# Tuning a nanobody against RNA polymerase subunit Rpo5

The target, from DNA-directed RNA polymerase subunit Rpo5: MDGGKVVDVRKHVFVPEFRVLNDEEKKRILDKYNATEEQFPKIKRKDPMIAELNLKPGTLVEIVRDSPTAGKSVYYRVVIR

The starting nanobody: QVQLVESGGGLVQAGGSLRLSCAASGFTLSADFVYWYRQAPGKEREWVAAIDVRTGRTRYADSVKGRFTISRDNAKNTVYLQMNSLKPEDTAVYYCNVKDLEDIFDDADYWGQGTQVTVSA

Predicted starting complex, target first:
Amino acid sequence: MDGGKVVDVRKHVFVPEFRVLNDEEKKRILDKYNATEEQFPKIKRKDPMIAELNLKPGTLVEIVRDSPTAGKSVYYRVVIR
Amino acid sequence: QVQLVESGGGLVQAGGSLRLSCAASGFTLSADFVYWYRQAPGKEREWVAAIDVRTGRTRYADSVKGRFTISRDNAKNTVYLQMNSLKPEDTAVYYCNVKDLEDIFDDADYWGQGTQVTVSA
């Protein structure tokens, strides 16, 4: 499964593919990058990777990528209709 | 130059199998989302299967669950779609699609040219 509330997340055995940010977290990210919602790439709410989460438009999704040489990179997508 | 090349399509009788390949060049499939879509004549393109290359998590459209399997071979920089128990309604051009993250404010959305699958009764 996608590893929802599985206990492994904190043990670094399983890394979630993405994290859904609440409104306060979203505001902090926008402030951190001095950015507007429109500047982030988009993902449709019906995208197969997120459709089951039933996210509302405007929700910010955080995606973490692992690199063998650079460690972690963090990316964001704004949910749209 | 970035390219996605699908292959493995062809003509097959109902009940048969085909294995499609989507080979990436010009970038490495290491943390991308890879999707298979198909489009039959006169119909809108529909999603078939998806894989998160980083985690191996897969998703399938209800119409293909249990018959199709998406997989990856990171050493060959390739994603596969194994299609079993094929039906005439699976007839379509199959496209692979990669959403490749460029940086925090940009991404790239790559599509292959498609490969024809024809399933005869």
């Amino acid at each position: 499964m996608d590893g929802g509330k599985v206990v492994d997340v904190r043990k670094h055995v399983f890394v979630p593919e993405f994290r859904v940010l609440n409104d306060e977290e979203k505001k902090r990210i926008l402030d951190k990058y001095n950015a507007t919602e429109e500047q982030f790439p988009k993902i449709k709410r019906k995208d197969p990777m997120i459709a089951e989460l039933n996210l509302k438009p405007g929700t910010l999704v955080e995606i973490v990528r692992d690199s063998p040489t650079a460690g972690k990179s963090v990316y964001y997508r704004v949910v749209i209709r | 130059q970035v390219q996605l090349v699908e292959s493995g399509g062809g003509l097959v009788q109902a009940g048969g199998s085909l294995r499609l390949s989507c080979a990436a060049s010009g970038f490495t499939l290491s943390a991308d989302f890879v999707y298979w879509y198909r489009q039959a004549p006169g119909k809108e393109r529909e999603w078939v299967a998806a894989i998160d290359v980083r985690t191996g998590r897969t998703r399938y459209a209800d119409s293909v669950k249990g018959r199709f399997t998406i997989s990856r071979d990171n050493a060959k920089n390739t994603v596969y779609l194994q299609m079993n128990s094929l039906k005439p309604e699976d007839t379509a051009v199959y496209y692979c699609n990669v959403k490749d993250l460029e940086d925090i404010f940009d991404d790239a959305d790559y599509w292959g040219q498609g490969t024809q699958v024809t399933v005869s009764a």

The site mixes greasy and charged surfaces. The binder's Phe33 rests against target Met49 and Ile63, while its third binding loop, CDR3, reaches the target's aromatic Tyr33, Phe40, Tyr75 and Tyr76. Around these patches lie the target's acidic Glu17, Asp47, Glu52 and Asp66 and its basic Arg65 and Arg77.

Every structure and every effect on binding here is a computed prediction, not a measurement. Each trial mutates the baseline, meaning the best design so far. Numbering runs sequentially along each chain rather than by an antibody scheme, and residues belong to the binder unless marked as the target's.

## Trial 1: Positions 35 and 55

For Tyr35 to Phe with Thr55 to Val, the model predicts impaired binding. Tyr35, in CDR1, hydrogen-bonds to target Asp47, while Thr55, in CDR2, only grazes target Glu17. The variant cannot be placed reliably, but phenylalanine lacks the hydroxyl for that bond, making it the likelier culprit.

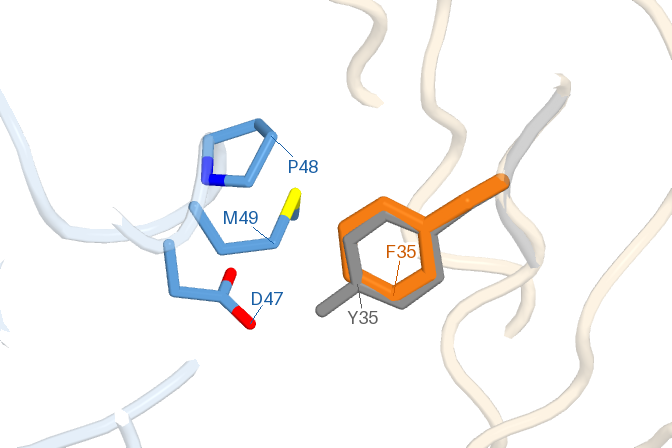
Tyr35 (gray) to Phe (orange), laid onto the earlier pose, with target Asp47, Pro48 and Met49 in blue. Here and below, any dashes link polar atoms that lie close in one sampled model; the description keeps to bonds found in a majority of the models.

## Trial 2: Positions 52 and 57

Changing Asp52 to Tyr and Arg57 to Leu enhances predicted affinity. In CDR2, Asp52 sits uncomfortably near another negative charge, target Glu17. Tyrosine instead lies against target Phe18, Met49 and Ile63 and hydrogen-bonds to the backbone of target Val64. Leu57 gives up arginine's salt bridges to target Glu17 and Glu52 and meets target Phe18.

Covering this greasy patch and easing the repulsion seem to outweigh the lost bridges. Both mutations enter the baseline.

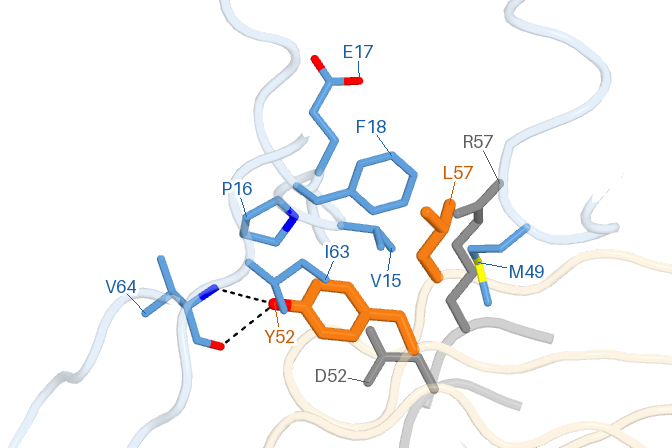
Asp52 to Tyr and Arg57 to Leu, with target Glu17, Phe18, Met49, Ile63 and Val64.

## Trial 3: Positions 52 and 55

The short version for Tyr52 to Val with Thr55 to Trp: much worse predicted binding. No dependable pose emerges. Valine has neither tyrosine's reach nor its hydroxyl, and tryptophan may be too bulky where Thr55 now touches target Pro16.

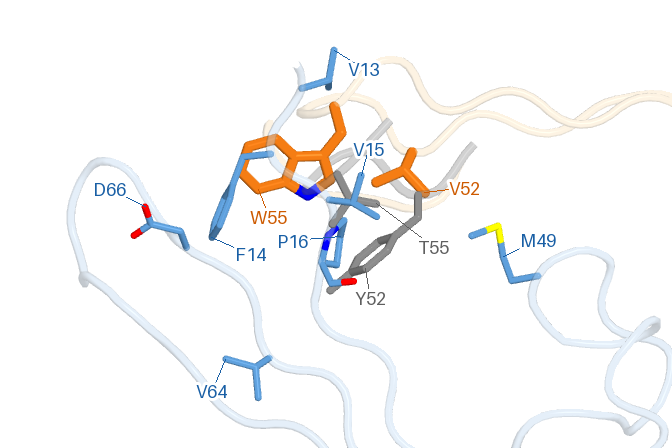
Tyr52 to Val and Thr55 to Trp, with target Pro16, Met49 and Val64.

## Trial 4: Positions 32 and 33

Modelling Asp32 to Glu with Phe33 to Trp gives severely impaired binding. In the baseline's CDR1, Asp32 forms a salt bridge with target Arg65, and Phe33 nestles among target Phe18, Ile43, Met49 and Ile63. The new contacts are uncertain, but both replacements keep the chemistry and add size, which suggests that space is tight.

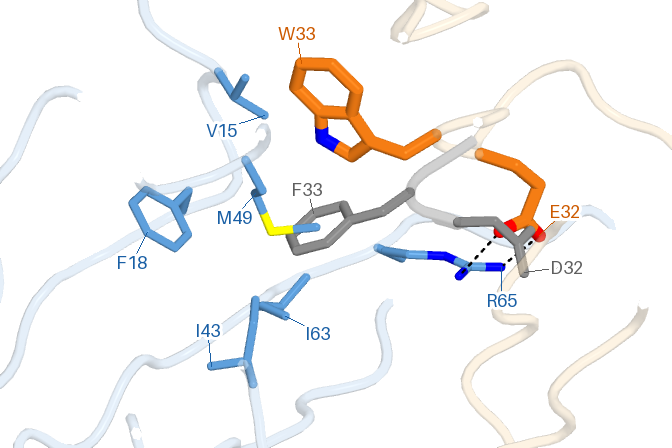
Asp32 to Glu and Phe33 to Trp, with target Phe18, Ile43, Met49, Ile63 and Arg65.

## Trial 5: Position 105

The Phe105 to Leu mutation reduces predicted affinity. This CDR3 ring lies against target Ala35, Gln39 and Phe40. Leucine is also hydrophobic, so the ring's size or flatness probably matters, though the model offers no trustworthy structure to check.

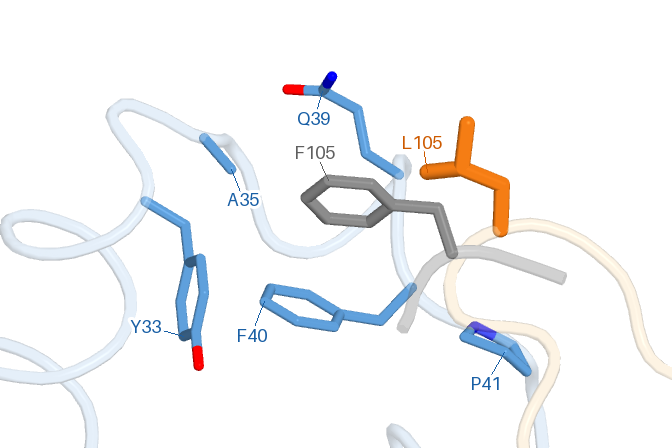
Phe105 to Leu, laid onto the earlier pose, with target Ala35, Gln39 and Phe40.

## Trial 6: Positions 105 and 107

In brief, Phe105 to Leu with Asp107 to Thr is expected to bind worse. Asp107, in CDR3, touches target Pro41 and forms a salt bridge with target Arg77, which neutral threonine cannot do. The pose is unresolved, and since Leu105 is unfavorable alone, threonine's share is unclear.

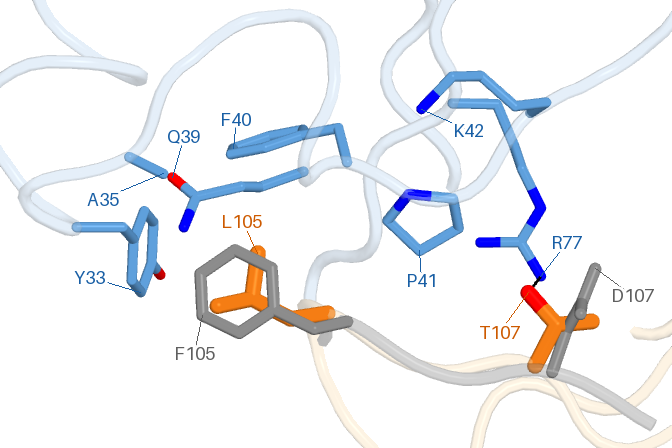
Phe105 to Leu and Asp107 to Thr, with target Phe40, Pro41 and Arg77.

## Trial 7: Positions 33 and 104

For Phe33 to Ile with Ile104 to Tyr, the model reports greatly impaired binding and no firm placement. Isoleucine may underfill the hydrophobic hollow that Phe33 occupies. In CDR3, tyrosine may crowd the spot where Ile104 fits against target Tyr33, Phe40 and Tyr76.

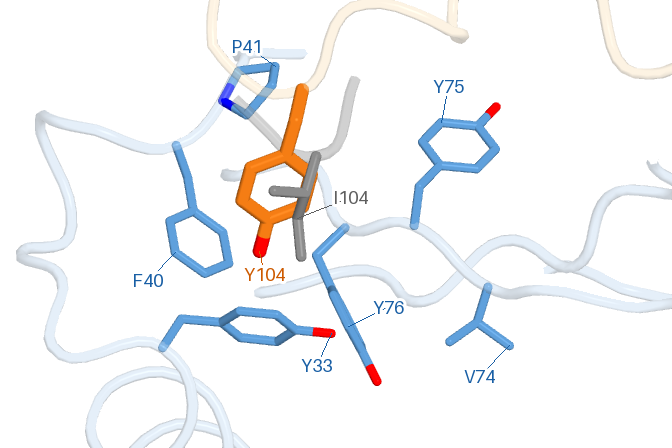
Ile104 to Tyr, with target Tyr33, Phe40 and Tyr76.

## Trial 8: Positions 33 and 51

Mutating Phe33 to Pro and Ile51 to Ala sharply reduces computed affinity. Proline removes the aromatic ring and constrains the CDR1 backbone. Ile51, in CDR2, hardly reaches target Met49 but may support the binder's own fold. With no reliable pose, either explanation remains possible.

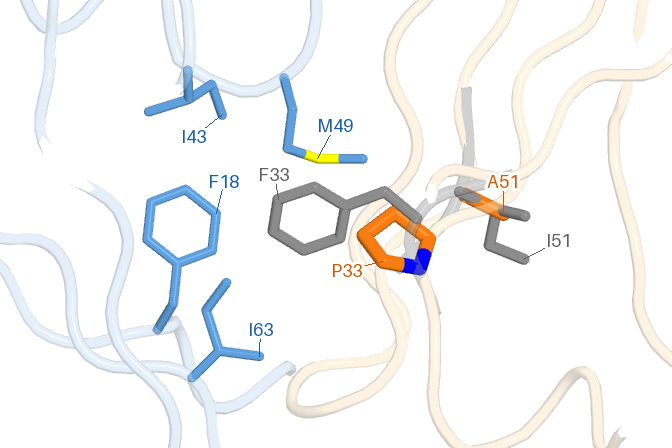
Phe33 to Pro and Ile51 to Ala, laid onto the earlier pose, with target Phe18, Ile43, Met49 and Ile63.

## Trial 9: Positions 35 and 54

The short version for Tyr35 to Ile with Arg54 to Asn: far worse predicted binding. Isoleucine cannot hydrogen-bond to target Asp47, and asparagine cannot keep the salt bridge from Arg54, in CDR2, to target Asp66. The model does not settle on an arrangement, and the trial cannot separate the two losses.

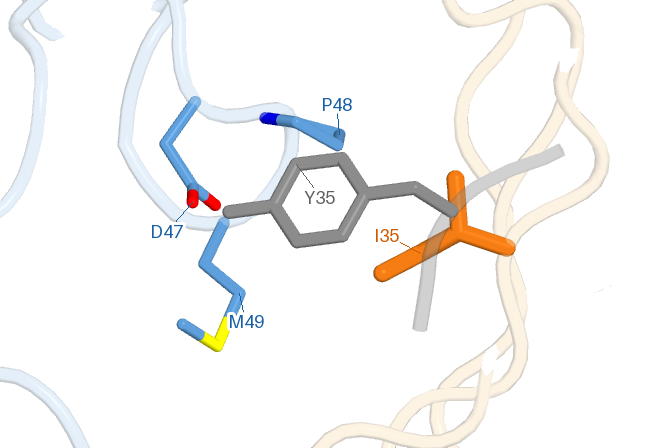
Tyr35 to Ile, with target Asp47, Pro48 and Met49.

## Trial 10: Positions 51 and 100

Model output for Ile51 to Gln with Asp100 to Glu points to impaired binding. Position 51 still only skims target Met49. Asp100, in CDR3, forms a salt bridge with target Arg65, whereas the longer glutamate finds no lasting partner, so reach may matter as much as charge. Phe33 also loses touch with target Ile43, and Tyr52 with target Ile63, although new contacts form elsewhere.

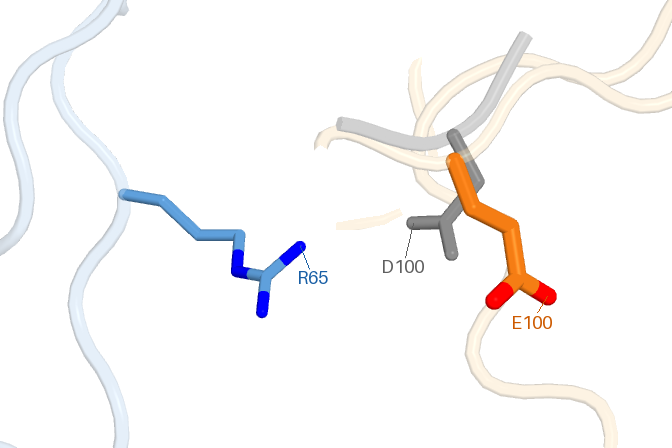
Asp100 to Glu, with target Arg65.

## Trial 11: Positions 54 and 101

Changing Arg54 to Ala and Leu101 to Val enhances predicted affinity. Alanine forfeits the salt bridge to target Asp66 but removes a positive charge near target Lys72. In CDR3, valine lets go of target Ile63 while keeping the contact with target Tyr75 and the backbone hydrogen bond to target Arg65.

Elsewhere, Ser30 gains a hydrogen bond to target Arg65, and Tyr35 regains target Met49. Less repulsion, an easier fit or both could be responsible. Both mutations join the baseline.

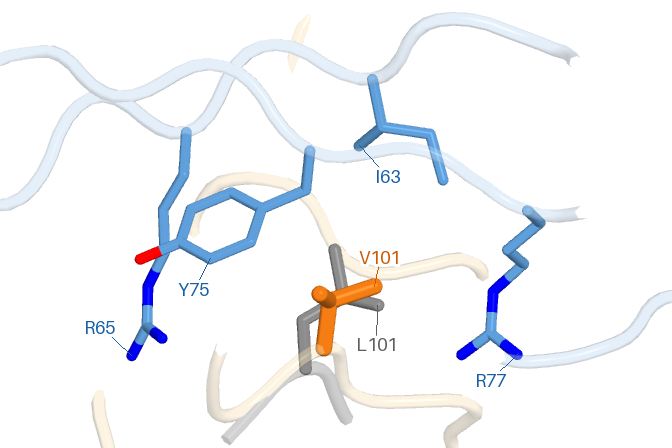
Leu101 to Val, with target Ile63, Arg65, Tyr75 and Arg77.

## Trial 12: Position 105

Put simply, Phe105 to Leu on this new baseline is expected to bind worse. Leucine keeps target Phe40 but falls short of target Ala35 and Gln39. Phe33 and Tyr52 lose some packing too, and a new salt bridge from Glu102 to target Arg65 apparently fails to compensate.

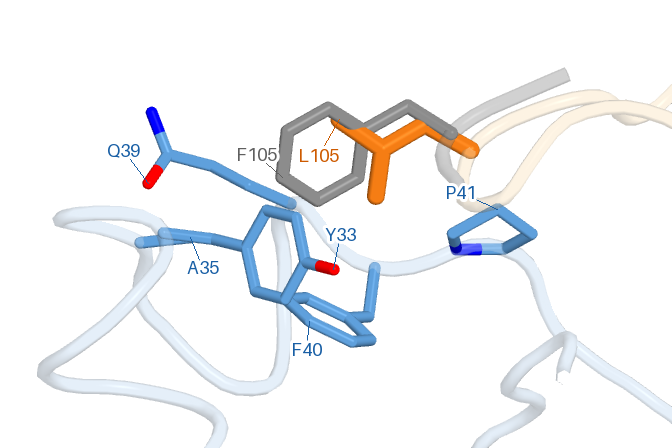
Phe105 to Leu, with target Ala35, Gln39 and Phe40.

## Trial 13: Position 35

For Tyr35 to Met, the model predicts severely impaired binding and leaves the pose in doubt. This single mutation isolates the tyrosine's importance. Flexible methionine probably cannot replace a ring that covers target Pro48 and Met49 while offering a hydroxyl to target Asp47. The phenylalanine and isoleucine tried earlier also lack that hydroxyl.

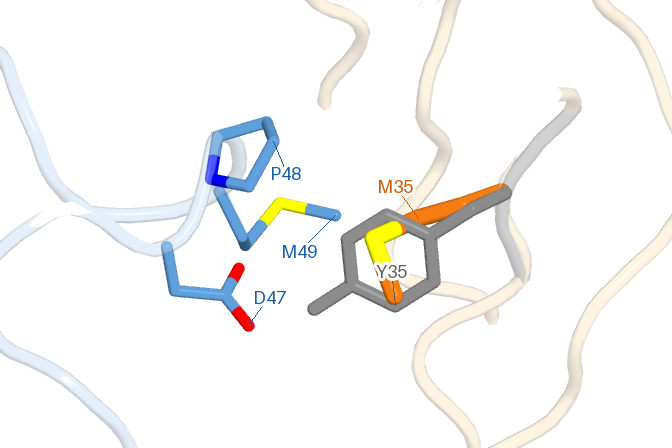
Tyr35 to Met, laid onto the earlier pose, with target Asp47, Pro48 and Met49.

## Trial 14: Positions 59 and 103

Mutating Arg59 to Trp and Asp103 to Trp greatly reduces predicted affinity. Arg59, in CDR2, forms a salt bridge with target Glu52 and hydrogen-bonds to the backbone of target Met49. Asp103, in CDR3, merely brushes target Pro41 and Tyr75. Losing the arginine looks costlier, but without a credible structure, crowding by either tryptophan is also possible.

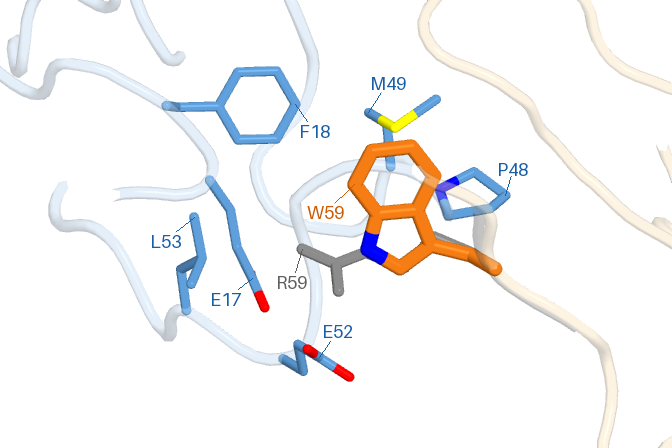
Arg59 to Trp, laid onto the earlier pose, with target Met49 and Glu52.

## Trial 15: Position 106

The short version for Asp106 to Thr: better predicted binding. The contacts do not explain it. Either residue at this CDR3 position only grazes target Pro41, and Ser30 loses its hydrogen bond to target Arg65. Removing a charge from a very acidic loop might help, but that is a guess. Thr106 joins the baseline.

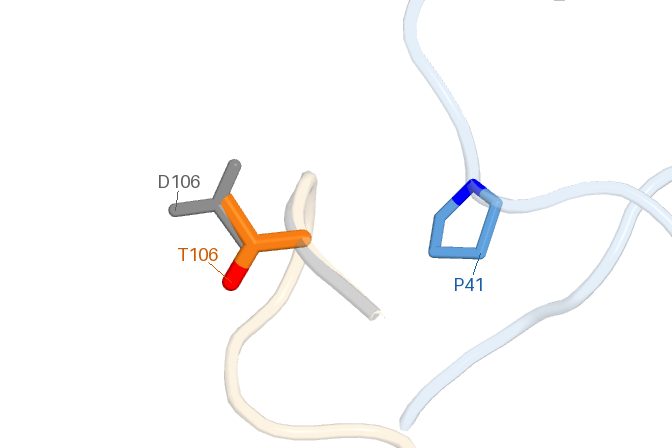
Asp106 to Thr, with target Pro41.

## Trial 16: Positions 101 and 105

Modelling Val101 to Phe with Phe105 to Leu gives heavily impaired binding. Phe101 reaches target Ile63 but loses the backbone hydrogen bond to target Arg65, and Leu105 holds only target Phe40. Ile104 also slips off target Phe40, and Asp107 off target Pro41. The bulkier residue at 101 may displace CDR3, adding to leucine's cost.

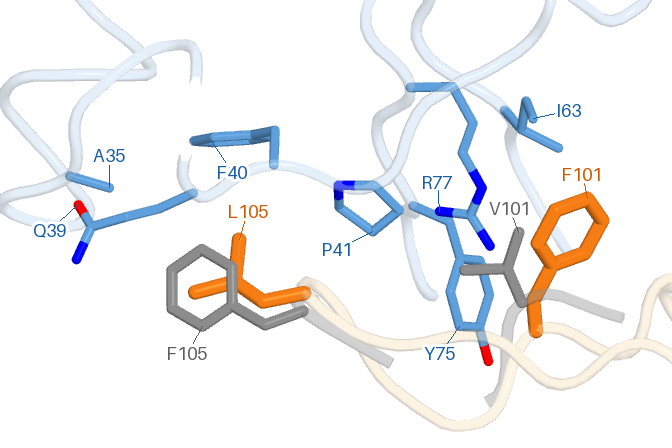
Val101 to Phe and Phe105 to Leu, with target Phe40, Ile63, Tyr75 and Arg77.

## Trial 17: Positions 33 and 52

Changing Phe33 to Asn and Tyr52 to Asp steeply reduces computed affinity. Between them, the two rings cover target Phe18, Ile43, Met49 and Ile63. The variant has no convincing pose, but small polar groups should suit this greasy surface poorly, and aspartate may revive the repulsion with target Glu17.

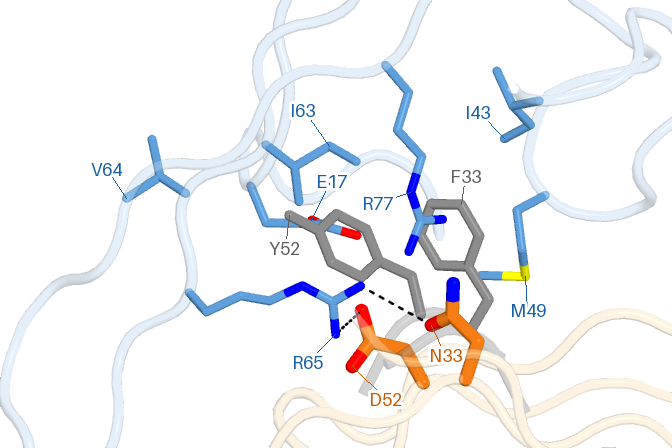
Phe33 to Asn and Tyr52 to Asp, with target Glu17, Ile43, Met49 and Ile63.

## Trial 18: Positions 99 and 105

In short, Lys99 to Asn with Phe105 to Leu is predicted to bind worse. Lys99, in CDR3, scarcely meets the target, whereas asparagine hydrogen-bonds to target Arg77. Leu105 this time keeps target Ala35, Gln39 and Phe40, though perhaps less snugly than a ring. Meanwhile, Tyr35 loses target Pro48, and Arg59 loses its bond to the backbone of target Met49, so the local gain may be outweighed elsewhere.

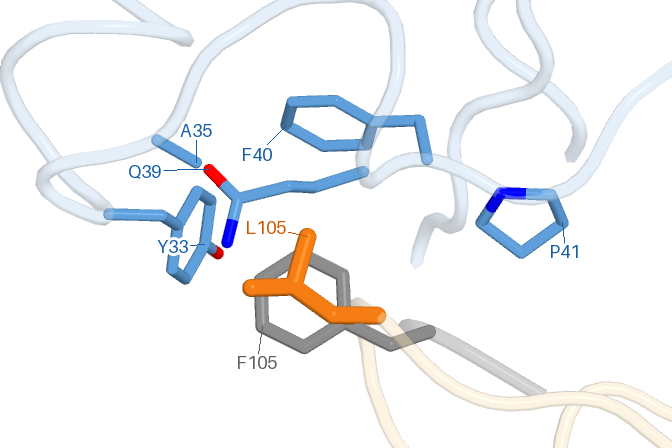
Phe105 to Leu, with target Tyr33, Ala35, Gln39 and Phe40.

## The final design

The best design is the baseline from trial 15, predicted to bind far better than the start. It carries Asp52 to Tyr, Arg54 to Ala, Arg57 to Leu, Leu101 to Val and Asp106 to Thr, and its interface is modelled with confidence.

Its sequence: QVQLVESGGGLVQAGGSLRLSCAASGFTLSADFVYWYRQAPGKEREWVAAIYVATGLTRYADSVKGRFTISRDNAKNTVYLQMNSLKPEDTAVYYCNVKDVEDIFTDADYWGQGTQVTVSA

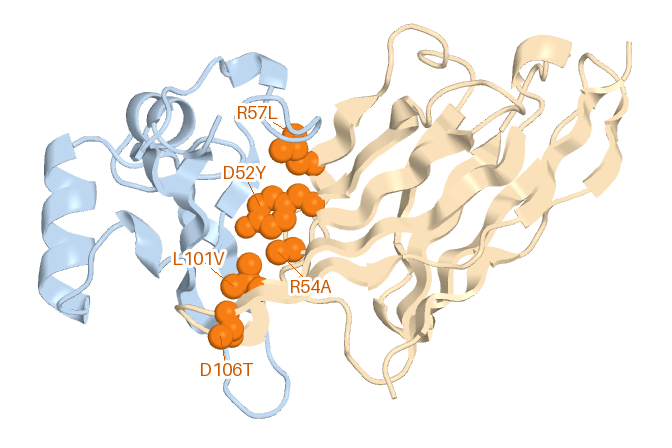
The final complex, with the target pale blue, the binder pale orange and side chains that differ from the start as orange spheres.

## What this target wants

The predictions favor hydrophobic cover over target Phe18, Ile43, Met49 and Ile63, supplied by Phe33, Tyr52 and Leu57. Tyrosine suits positions 35 and 52, where a ring can pack while its hydroxyl bonds to target Asp47 or the backbone of target Val64, respectively. Framework Trp47 adds contact with target Pro48.

In CDR3, they favor a compact Val101 with its backbone bonded to target Arg65, Ile104 among the target's aromatic rings, phenylalanine at 105 and threonine over aspartate at 106. Charges fit where they have a well-placed partner: Arg59 with target Glu52, Asp100 with target Arg65, and Asp107 with target Arg77.

The predictions argue against an acid near target Glu17, and possibly a base near target Lys72. They also discourage resizing Phe33, replacing Tyr35, adding bulk at 101 and putting leucine at 105. The evidence is cleanest at 35, 105 and 106, which are tested alone, while the other preferences rest on paired mutations and modelled contacts.